# Tuning a nanobody against SecB

The target is SecB, a protein-export chaperone from Gammaproteobacteria: MAEQETSPGTGDGLDTSVKTQLAIKRVYVKDVSFEVPLGVEAFTRQWQPRVNQDIATEVHKLTDDQYEVVLKITISVQEEDQVVCLVEVQQAGIFLVESADPESLAKILNTQCPAILFPYARELIDNLAVRGTFPALMLPPVNFEAIFEQALVEQGENPGGSQQSQTLN

The starting binder is a 118-residue nanobody: QVQLQESGGGLVQPGGSLRLSCIASGRILIRADMGWFRQVPGKERTFVSGISGRDGSTYYVNSVKGRFTISRDRAKNTVYLQMNSLKPEDTAVYYCAAKDTFFDKDYWGQGTQVTVSS

Backbone model:
């Protein structure tokens, strides 16, 4: 269990700074699937795939200051418009976020928290690909802040989660 | 971004057959629940057939059981509806639909006309 920083407050009562604390309580996999829809034909093909990544973050409040953040990732690998393999992961964590105003809370839960979860999900996805005898995908880092900012621009229906699709190679 | 494209509709005589296809683009939906709905002008869209993304279980409204067969080619991200022993009451616009439970989104195609008449 890691503690991040102590408050820089002065102690004289005029300090209006808000000290936000983020703690990781648990990191776990909620759900995972790995499929090879092409079957054995996948192994007769030259490896030149088109890789697509779809990412979304969901946040569930548990108690006053505790939140479950679920990072949902779908990786699809296609060749000639056929699905070679598909990986779906729900990588979750329980986070304690103290002393955050609502705007800071939403930002932490939708940027810092999924950024913490992503390396765990990336490792799992690579493991599954290799166990299917495919090359490790080595997913690049994700800019969760950019995803969150884009979701805020599009907000008019559902705040608190975001989704992004991209083609990798 | 995700688009469902139906094809295979047309005009057929009673007792004939048609095969509808629905291909998804923009995102792979092989784990989504997918199905077919139909709409007669002036009426609401109604369920025809579905296939579960989770276990491949198939479902049919009573009026089409034994005549229609839903299937899926997961590698091609495509769902089919084989329609046999067609009746005039099957005349409708047929819509492909997908329920993506992973991202909690629903998608609809633009529809394909099926007309059964002498």

The site lies mainly on SecB's β-strands, where acidic residues such as Glu35, Asp54 and Glu88 sit among nonpolar ones such as Val83 and Leu86. The nanobody meets it with CDR1, CDR3 and a short stretch of framework. Numbering is sequential along each chain, without an antibody numbering scheme.

All structures and effects on binding here are computed rather than measured. Every mutation is in the nanobody, and each trial builds on the current lead, initially the starting design.

## Trial 1

Do Arg27Ser and Asp104Leu strengthen or weaken the complex? They are predicted to weaken it greatly.

In CDR1, Arg27 forms a salt bridge with SecB's Asp54 and a hydrogen bond to its Thr74. Serine lacks that charge and reach. In CDR3, leucine removes a possible repulsion between Asp104 and SecB's Glu58, but any relief appears insufficient, and the variant cannot be placed reliably.

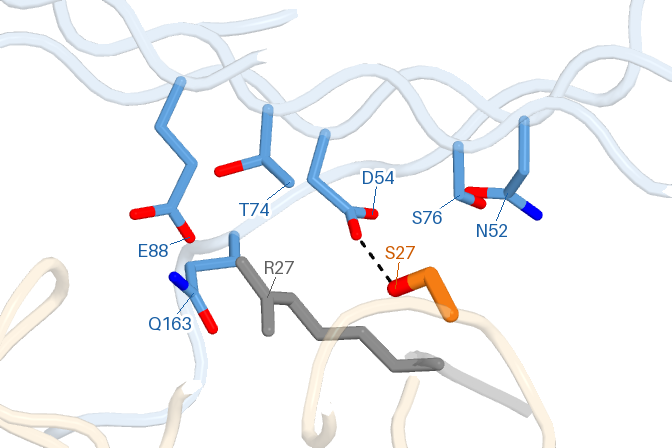
Arg27Ser near SecB's Asp54 and Thr74, with the old side chain gray, the new one orange and target residues blue. In every panel, a dashed line is a polar contact in that particular model; the text counts only contacts that most of the models share.

## Trial 2

Do Arg27Lys and Ile30Met improve complementarity at the interface? No, predicted binding worsens.

Lysine keeps the charge at 27 but offers fewer hydrogen-bond donors. Flexible methionine replaces a branched CDR1 side chain resting on SecB's Pro37 and Leu86. Either could loosen the fit, though the new contacts are uncertain.

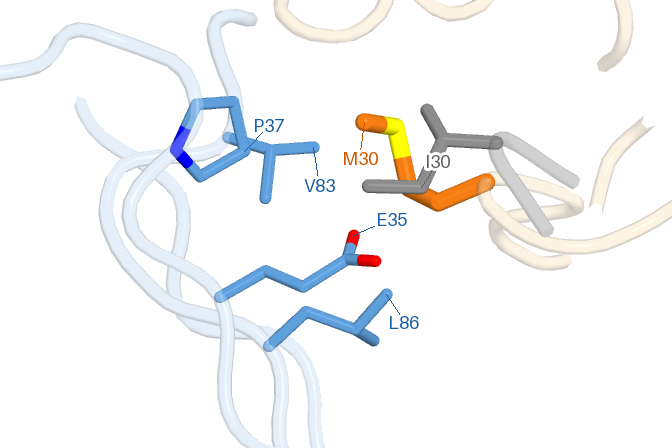
Ile30Met beside SecB's Pro37, Val83 and Leu86.

## Trial 3

Is the Phe102Trp, Phe103Leu variant a stronger binder? No, it is predicted to be far weaker.

In CDR3, Phe102 lies against SecB's Lys72, Ile73 and residues 88 to 90, while Phe103 covers the target's Asp54, Ala56, Lys72 and Thr74. Tryptophan may crowd the first spot, and leucine may cover the second poorly. No dependable pose emerges to test either idea.

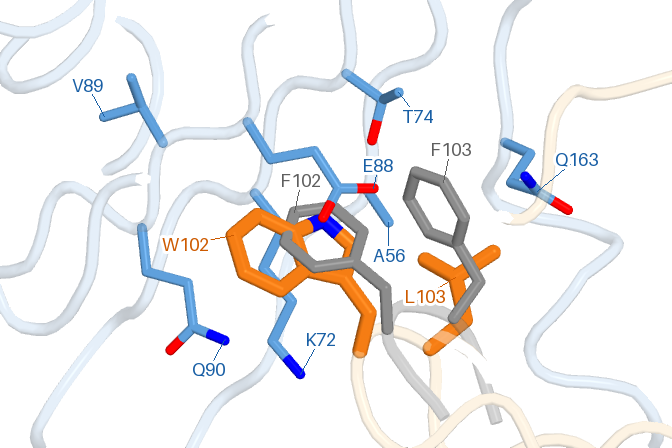
Phe102Trp and Phe103Leu near SecB's Ala56, Lys72 and Glu88.

## Trial 4

Do Arg31Gln and Phe102Tyr damage binding? They do; predicted binding suffers badly.

Arg31, in CDR1, pairs with SecB's Glu88, hydrogen-bonds to its Ser33 and touches its Glu35 and Leu86. Neutral glutamine cannot form a salt bridge, while tyrosine adds a hydroxyl to accommodate at 102. The variant's placement is unresolved.

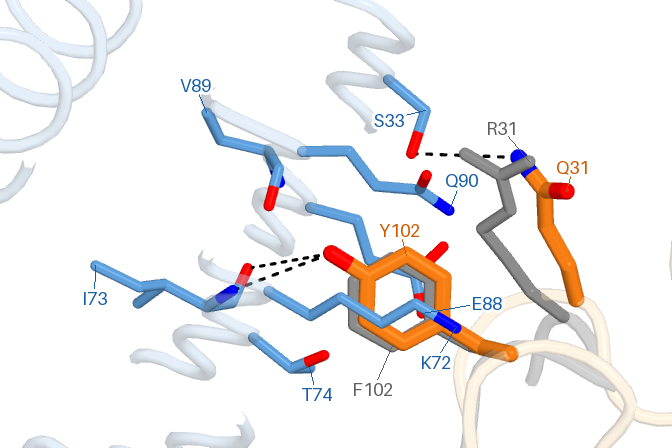
Arg31Gln and Phe102Tyr near SecB's Ser33, Lys72 and Glu88.

## Trial 5

Do Arg31Asn and Phe102Thr strengthen or weaken the complex? The modelled complex is much weaker.

Both side chains shrink. Asparagine gives up the charge that suits SecB's Glu88, and threonine probably spans less of the neighboring strands than phenylalanine. The model finds no convincing arrangement.

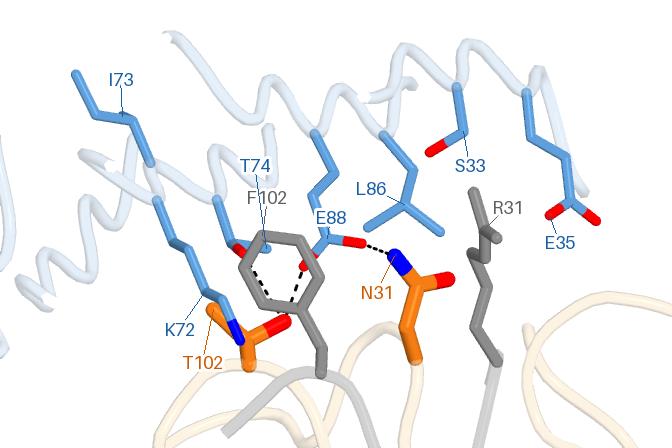
Arg31Asn and Phe102Thr near SecB's Ser33, Ile73 and Glu88.

## Trial 6

Do Ile28Leu and Arg31Asn improve the fit to the target? No, computed binding worsens sharply.

Ile28, in CDR1, nestles against SecB's Ser76, Gln78, Val83 and Leu86. Leucine preserves its size and nonpolar character, making the loss of Arg31 the likelier cause. Still, the pose is uncertain and a shape mismatch remains possible.

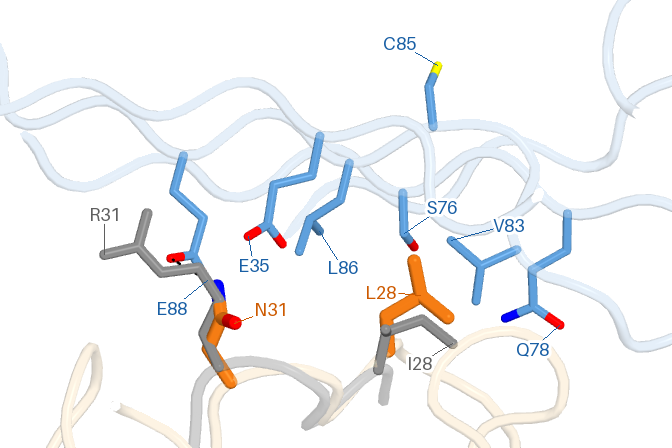
Ile28Leu and Arg31Asn near SecB's Val83, Leu86 and Glu88.

## Trial 7

Is the Arg27Tyr, Arg31Asn variant a stronger binder? No, it is expected to be much weaker.

These mutations remove both CDR1 charges that pair with SecB's Asp54 and Glu88. Tyrosine and asparagine can form hydrogen bonds, but apparently cannot compensate on this acidic surface. No clear binding mode appears.

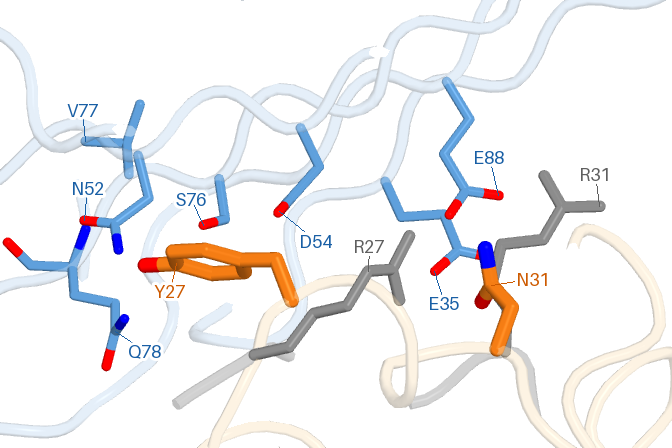
Arg27Tyr and Arg31Asn, overlaid on the earlier design's pose, near SecB's Glu35, Asp54 and Glu88.

## Trial 8

Do Phe102Gln and Phe103Tyr damage binding? They don't; predicted binding improves.

Gln102 keeps the backbone hydrogen bond to SecB's Lys72 and adds hydrogen bonds to the target's Gln90 and the backbone of its Ile73 and Val89. A long, neutral amide seems well suited to these polar groups. Tyr103 retains most of the ring's packing and hydrogen-bonds to SecB's Thr74 and the backbone of its Asp54.

In CDR1, Arg31 gains a salt bridge with SecB's Asp31 but leaves its Glu35, and Ile30 loses touch with the target's Pro37. The two mutations cannot be credited separately, and both enter the current lead.

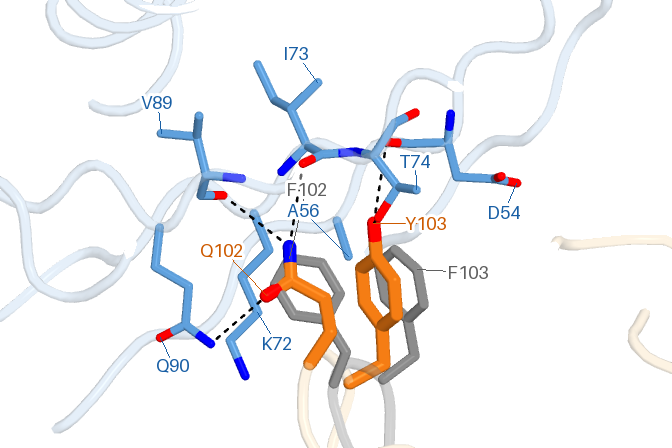
Phe102Gln and Phe103Tyr among SecB's Asp54, Ile73, Thr74, Val89 and Gln90.

## Trial 9

Do Arg31Glu and Tyr103Glu strengthen or weaken the complex? They weaken it severely in the prediction.

Glutamate at 31 would face SecB's Asp31 and Glu88, turning attraction into repulsion. At 103 it replaces a ring with another negative charge near the target's Asp54. Both are plausible liabilities, though no trustworthy pose confirms them.

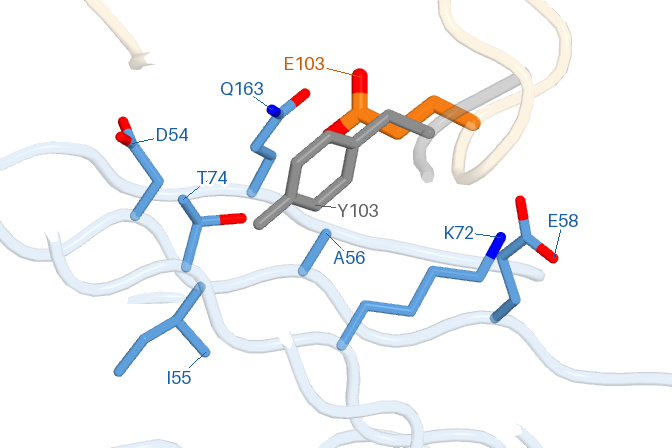
Tyr103Glu, overlaid on the earlier design's pose, near SecB's Asp54, Ala56 and Glu58.

## Trial 10

Do Ile30Ser and Tyr103Lys improve complementarity? No, modelled binding becomes far worse.

Serine offers little of the nonpolar surface that Ile30 presents to SecB's Val83 and Leu86. Lysine might suit nearby acids, but it lacks a flat face and could repel the target's Lys72. Where this variant sits is unclear.

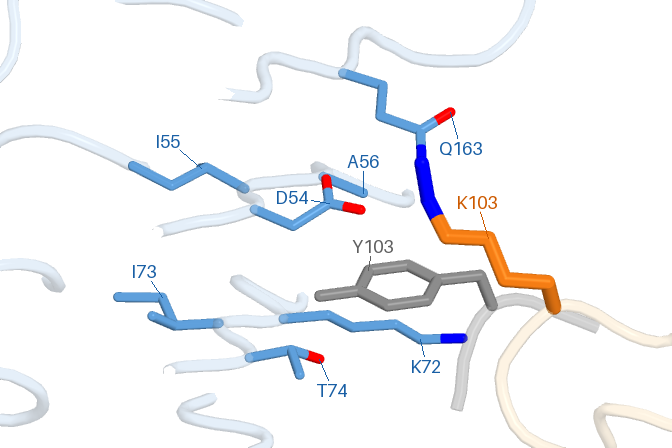
Tyr103Lys near SecB's Asp54, Ala56 and Lys72.

## Trial 11

Is the Arg31Tyr, Gln102Phe variant a stronger binder? No, it is predicted to be considerably weaker.

Tyrosine forfeits both salt bridges at 31, and phenylalanine forfeits the side-chain hydrogen bonds at 102. The starting design accommodates Phe102, so losing Arg31 more plausibly explains why no reliable pose remains.

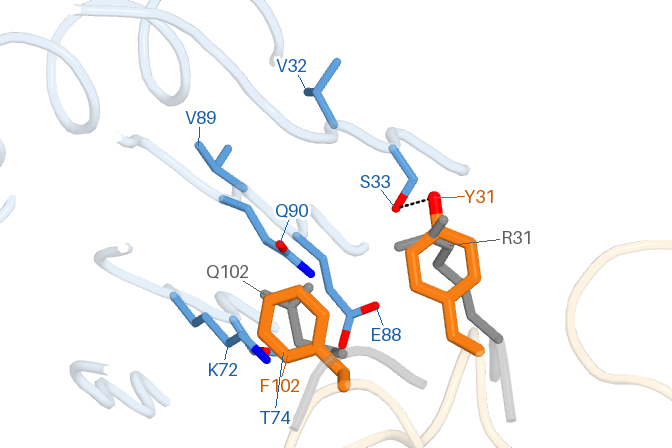
Arg31Tyr and Gln102Phe near SecB's Ser33, Glu88 and Gln90.

## Trial 12

Do Ile30Tyr and Gln102Arg damage binding? They do; computed binding suffers heavily.

Tyrosine may be too bulky against SecB's Val83 and Leu86. Arginine could pair with the target's Glu88, but is probably too long to reproduce glutamine's hydrogen bonds. The modelled interface is too uncertain to tell.

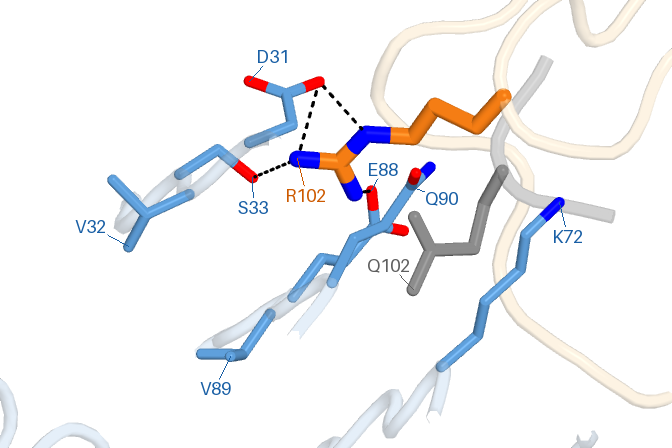
Gln102Arg near SecB's Lys72, Glu88 and Gln90.

## Trial 13

Do Ile30Trp and Tyr103Leu strengthen or weaken the complex? They are expected to weaken it greatly.

Tryptophan puts a still larger ring at 30, while leucine removes the ring lying over SecB's Ala56, Lys72 and Thr74. Placement is again unreliable, but the result suggests that nonpolar character is insufficient without a matching shape.

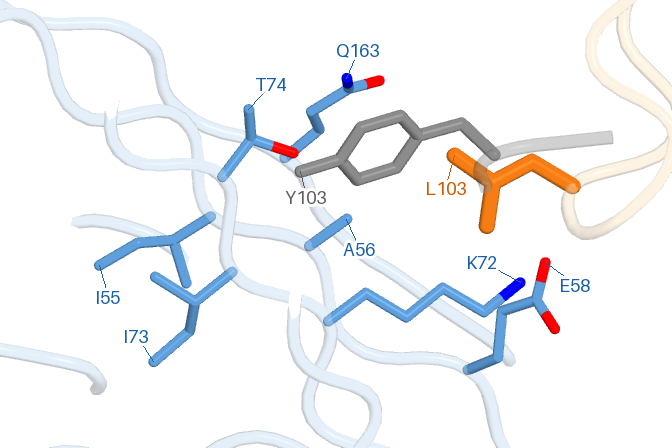
Tyr103Leu, overlaid on the earlier design's pose, near SecB's Ala56, Lys72 and Thr74.

## Trial 14

Do Ile28Pro and Ile30Leu improve complementarity? Yes, predicted binding improves greatly.

Pro28 keeps contact with SecB's Ser76, Val83 and Leu86, and its ring may stiffen CDR1 in a useful shape. Leu30 holds on to the target's Leu86 while trading its Val83 for Glu35 and Pro37. The nanobody's Arg27 also settles against SecB's Thr74.

Loop shape and packing may both contribute, and neither mutation is tested alone. Both join the current lead.

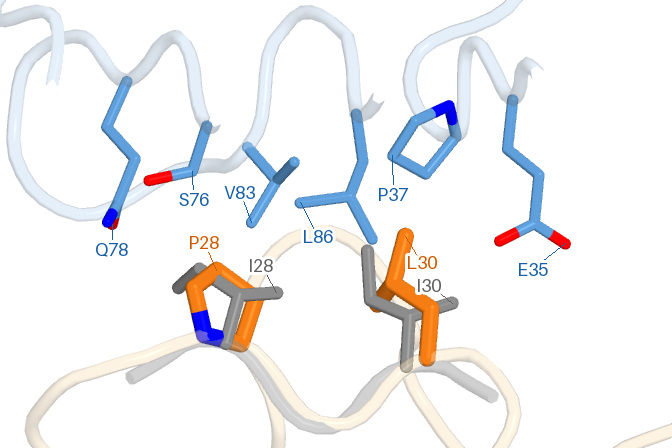
Ile28Pro and Ile30Leu beside SecB's Glu35, Pro37, Ser76, Val83 and Leu86.

## Trial 15

Is the Thr101Ile, Tyr103Phe variant a stronger binder? Yes, it is predicted to be stronger.

Position 101, in CDR3, only grazes SecB's Gln90 with either side chain. Phe103 gives up tyrosine's hydrogen bonds but lies against the target's Asp54, Ala56, Lys72, Thr74 and Gln163, suggesting that the ring matters more than the hydroxyl.

The nanobody's Gln102 gains a hydrogen bond to SecB's Thr74, although its Asp100 moves close to the like-charged target residue Glu88. These contacts do not fully explain the gain. The current lead takes on both mutations.

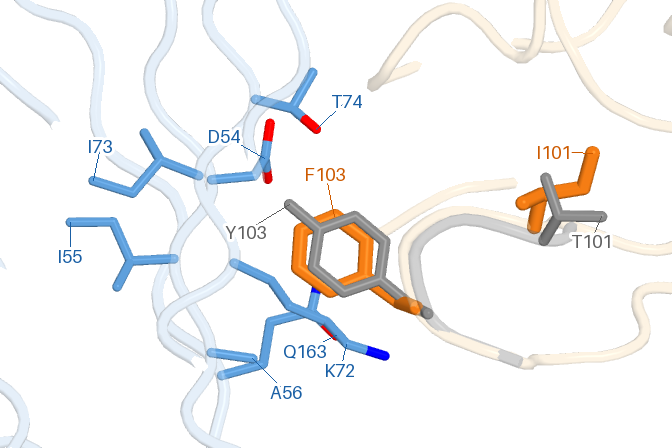
Thr101Ile and Tyr103Phe near SecB's Asp54, Ala56, Lys72 and Thr74.

## Trial 16

Do Pro28Asp and Leu30Ile damage binding? They do; modelled binding suffers greatly.

Asp28 hydrogen-bonds to SecB's Ser76 and Gln78, but loses contact with its Leu86 and puts a charge against its nonpolar Val83. Ile30 trades the target's Glu35 for Val83. The nanobody's Arg27 loses its packing on SecB's Thr74 and the salt bridge it makes with Glu88 in the current lead, while Arg31 gains contacts with the target's Ser33 and Leu86.

The added hydrogen bonds apparently cannot repay the lost packing, charge pairing and proline rigidity.

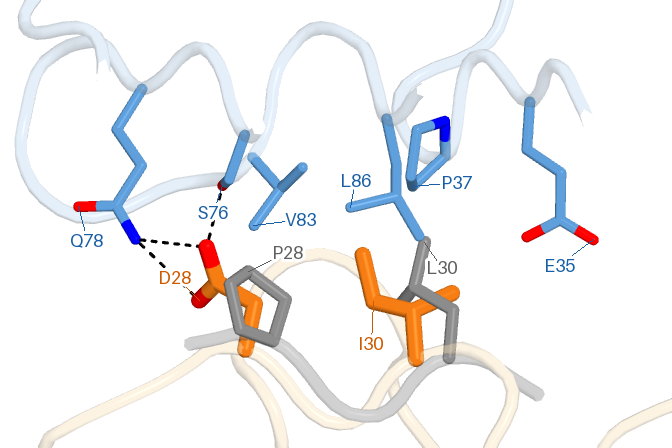
Pro28Asp and Leu30Ile beside SecB's Pro37, Ser76, Gln78, Val83 and Leu86.

## Trial 17

Do Gln102Asp and Lys105Gln strengthen or weaken the complex? They are predicted to weaken it markedly.

Aspartate is shorter than glutamine, lacks its side-chain hydrogen-bond donor and brings negative charge toward SecB's Glu88. Lys105, in CDR3, hydrogen-bonds to the target's Gln163, and replacing it removes a positive charge. These changes probably suit the acidic site poorly, though the new contacts cannot be established.

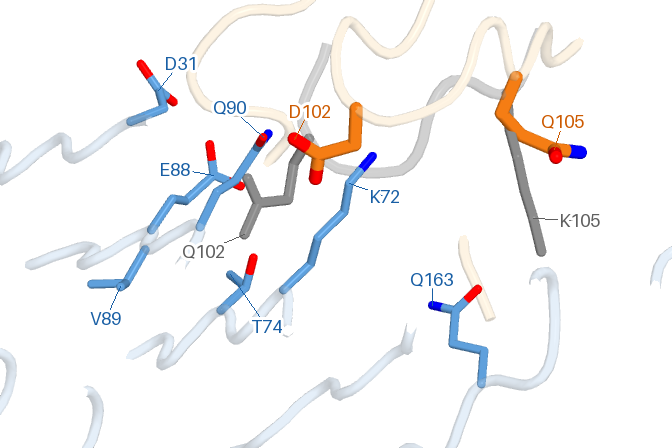
Gln102Asp and Lys105Gln, overlaid on the earlier design's pose, near SecB's Glu88, Gln90 and Gln163.

## The resulting design

The best design comes from trial 15 and is predicted to bind far better than the start, with a confidently modelled interface. It carries Ile28Pro, Ile30Leu, Thr101Ile and Phe102Gln, with position 103 back to phenylalanine.

Its sequence is: QVQLQESGGGLVQPGGSLRLSCIASGRPLLRADMGWFRQVPGKERTFVSGISGRDGSTYYVNSVKGRFTISRDRAKNTVYLQMNSLKPEDTAVYYCAAKDIQFDKDYWGQGTQVTVSS

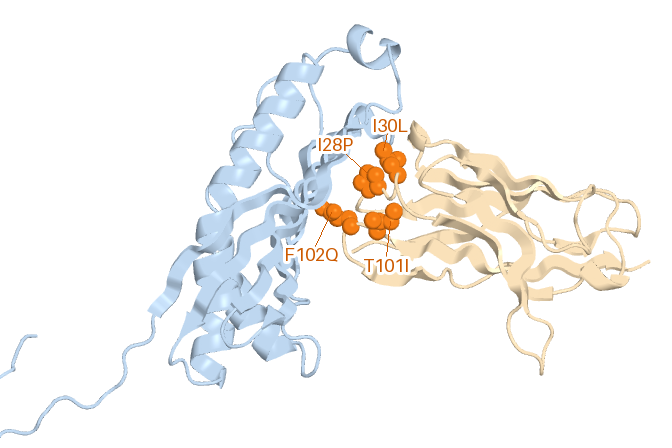
The final complex, with SecB pale blue, the nanobody pale orange and side chains that differ from the start as orange spheres.

## What SecB wants from a binder

Because the mutations come in pairs, each positional preference is an inference. In CDR1, the predictions favor arginines at 27 and 31, facing SecB's Glu88 and, respectively, its Asp54 and Asp31. Between them, they favor proline at 28 and leucine at 30, compact nonpolar side chains that cover the target's Pro37, Val83 and Leu86.

In CDR3, they favor glutamine at 102 to hydrogen-bond across SecB's strands, and an aromatic ring at 103 over its Ala56, Lys72 and Thr74. The best design also keeps two untested framework contacts: Arg74 pairs with SecB's Glu35, and Ala75 makes a backbone hydrogen bond with its Val83.

The predictions disfavor replacing either CDR1 arginine, putting serine or a bulky ring at 30, removing the ring at 103, or adding acids at 28, 31, 102 or 103.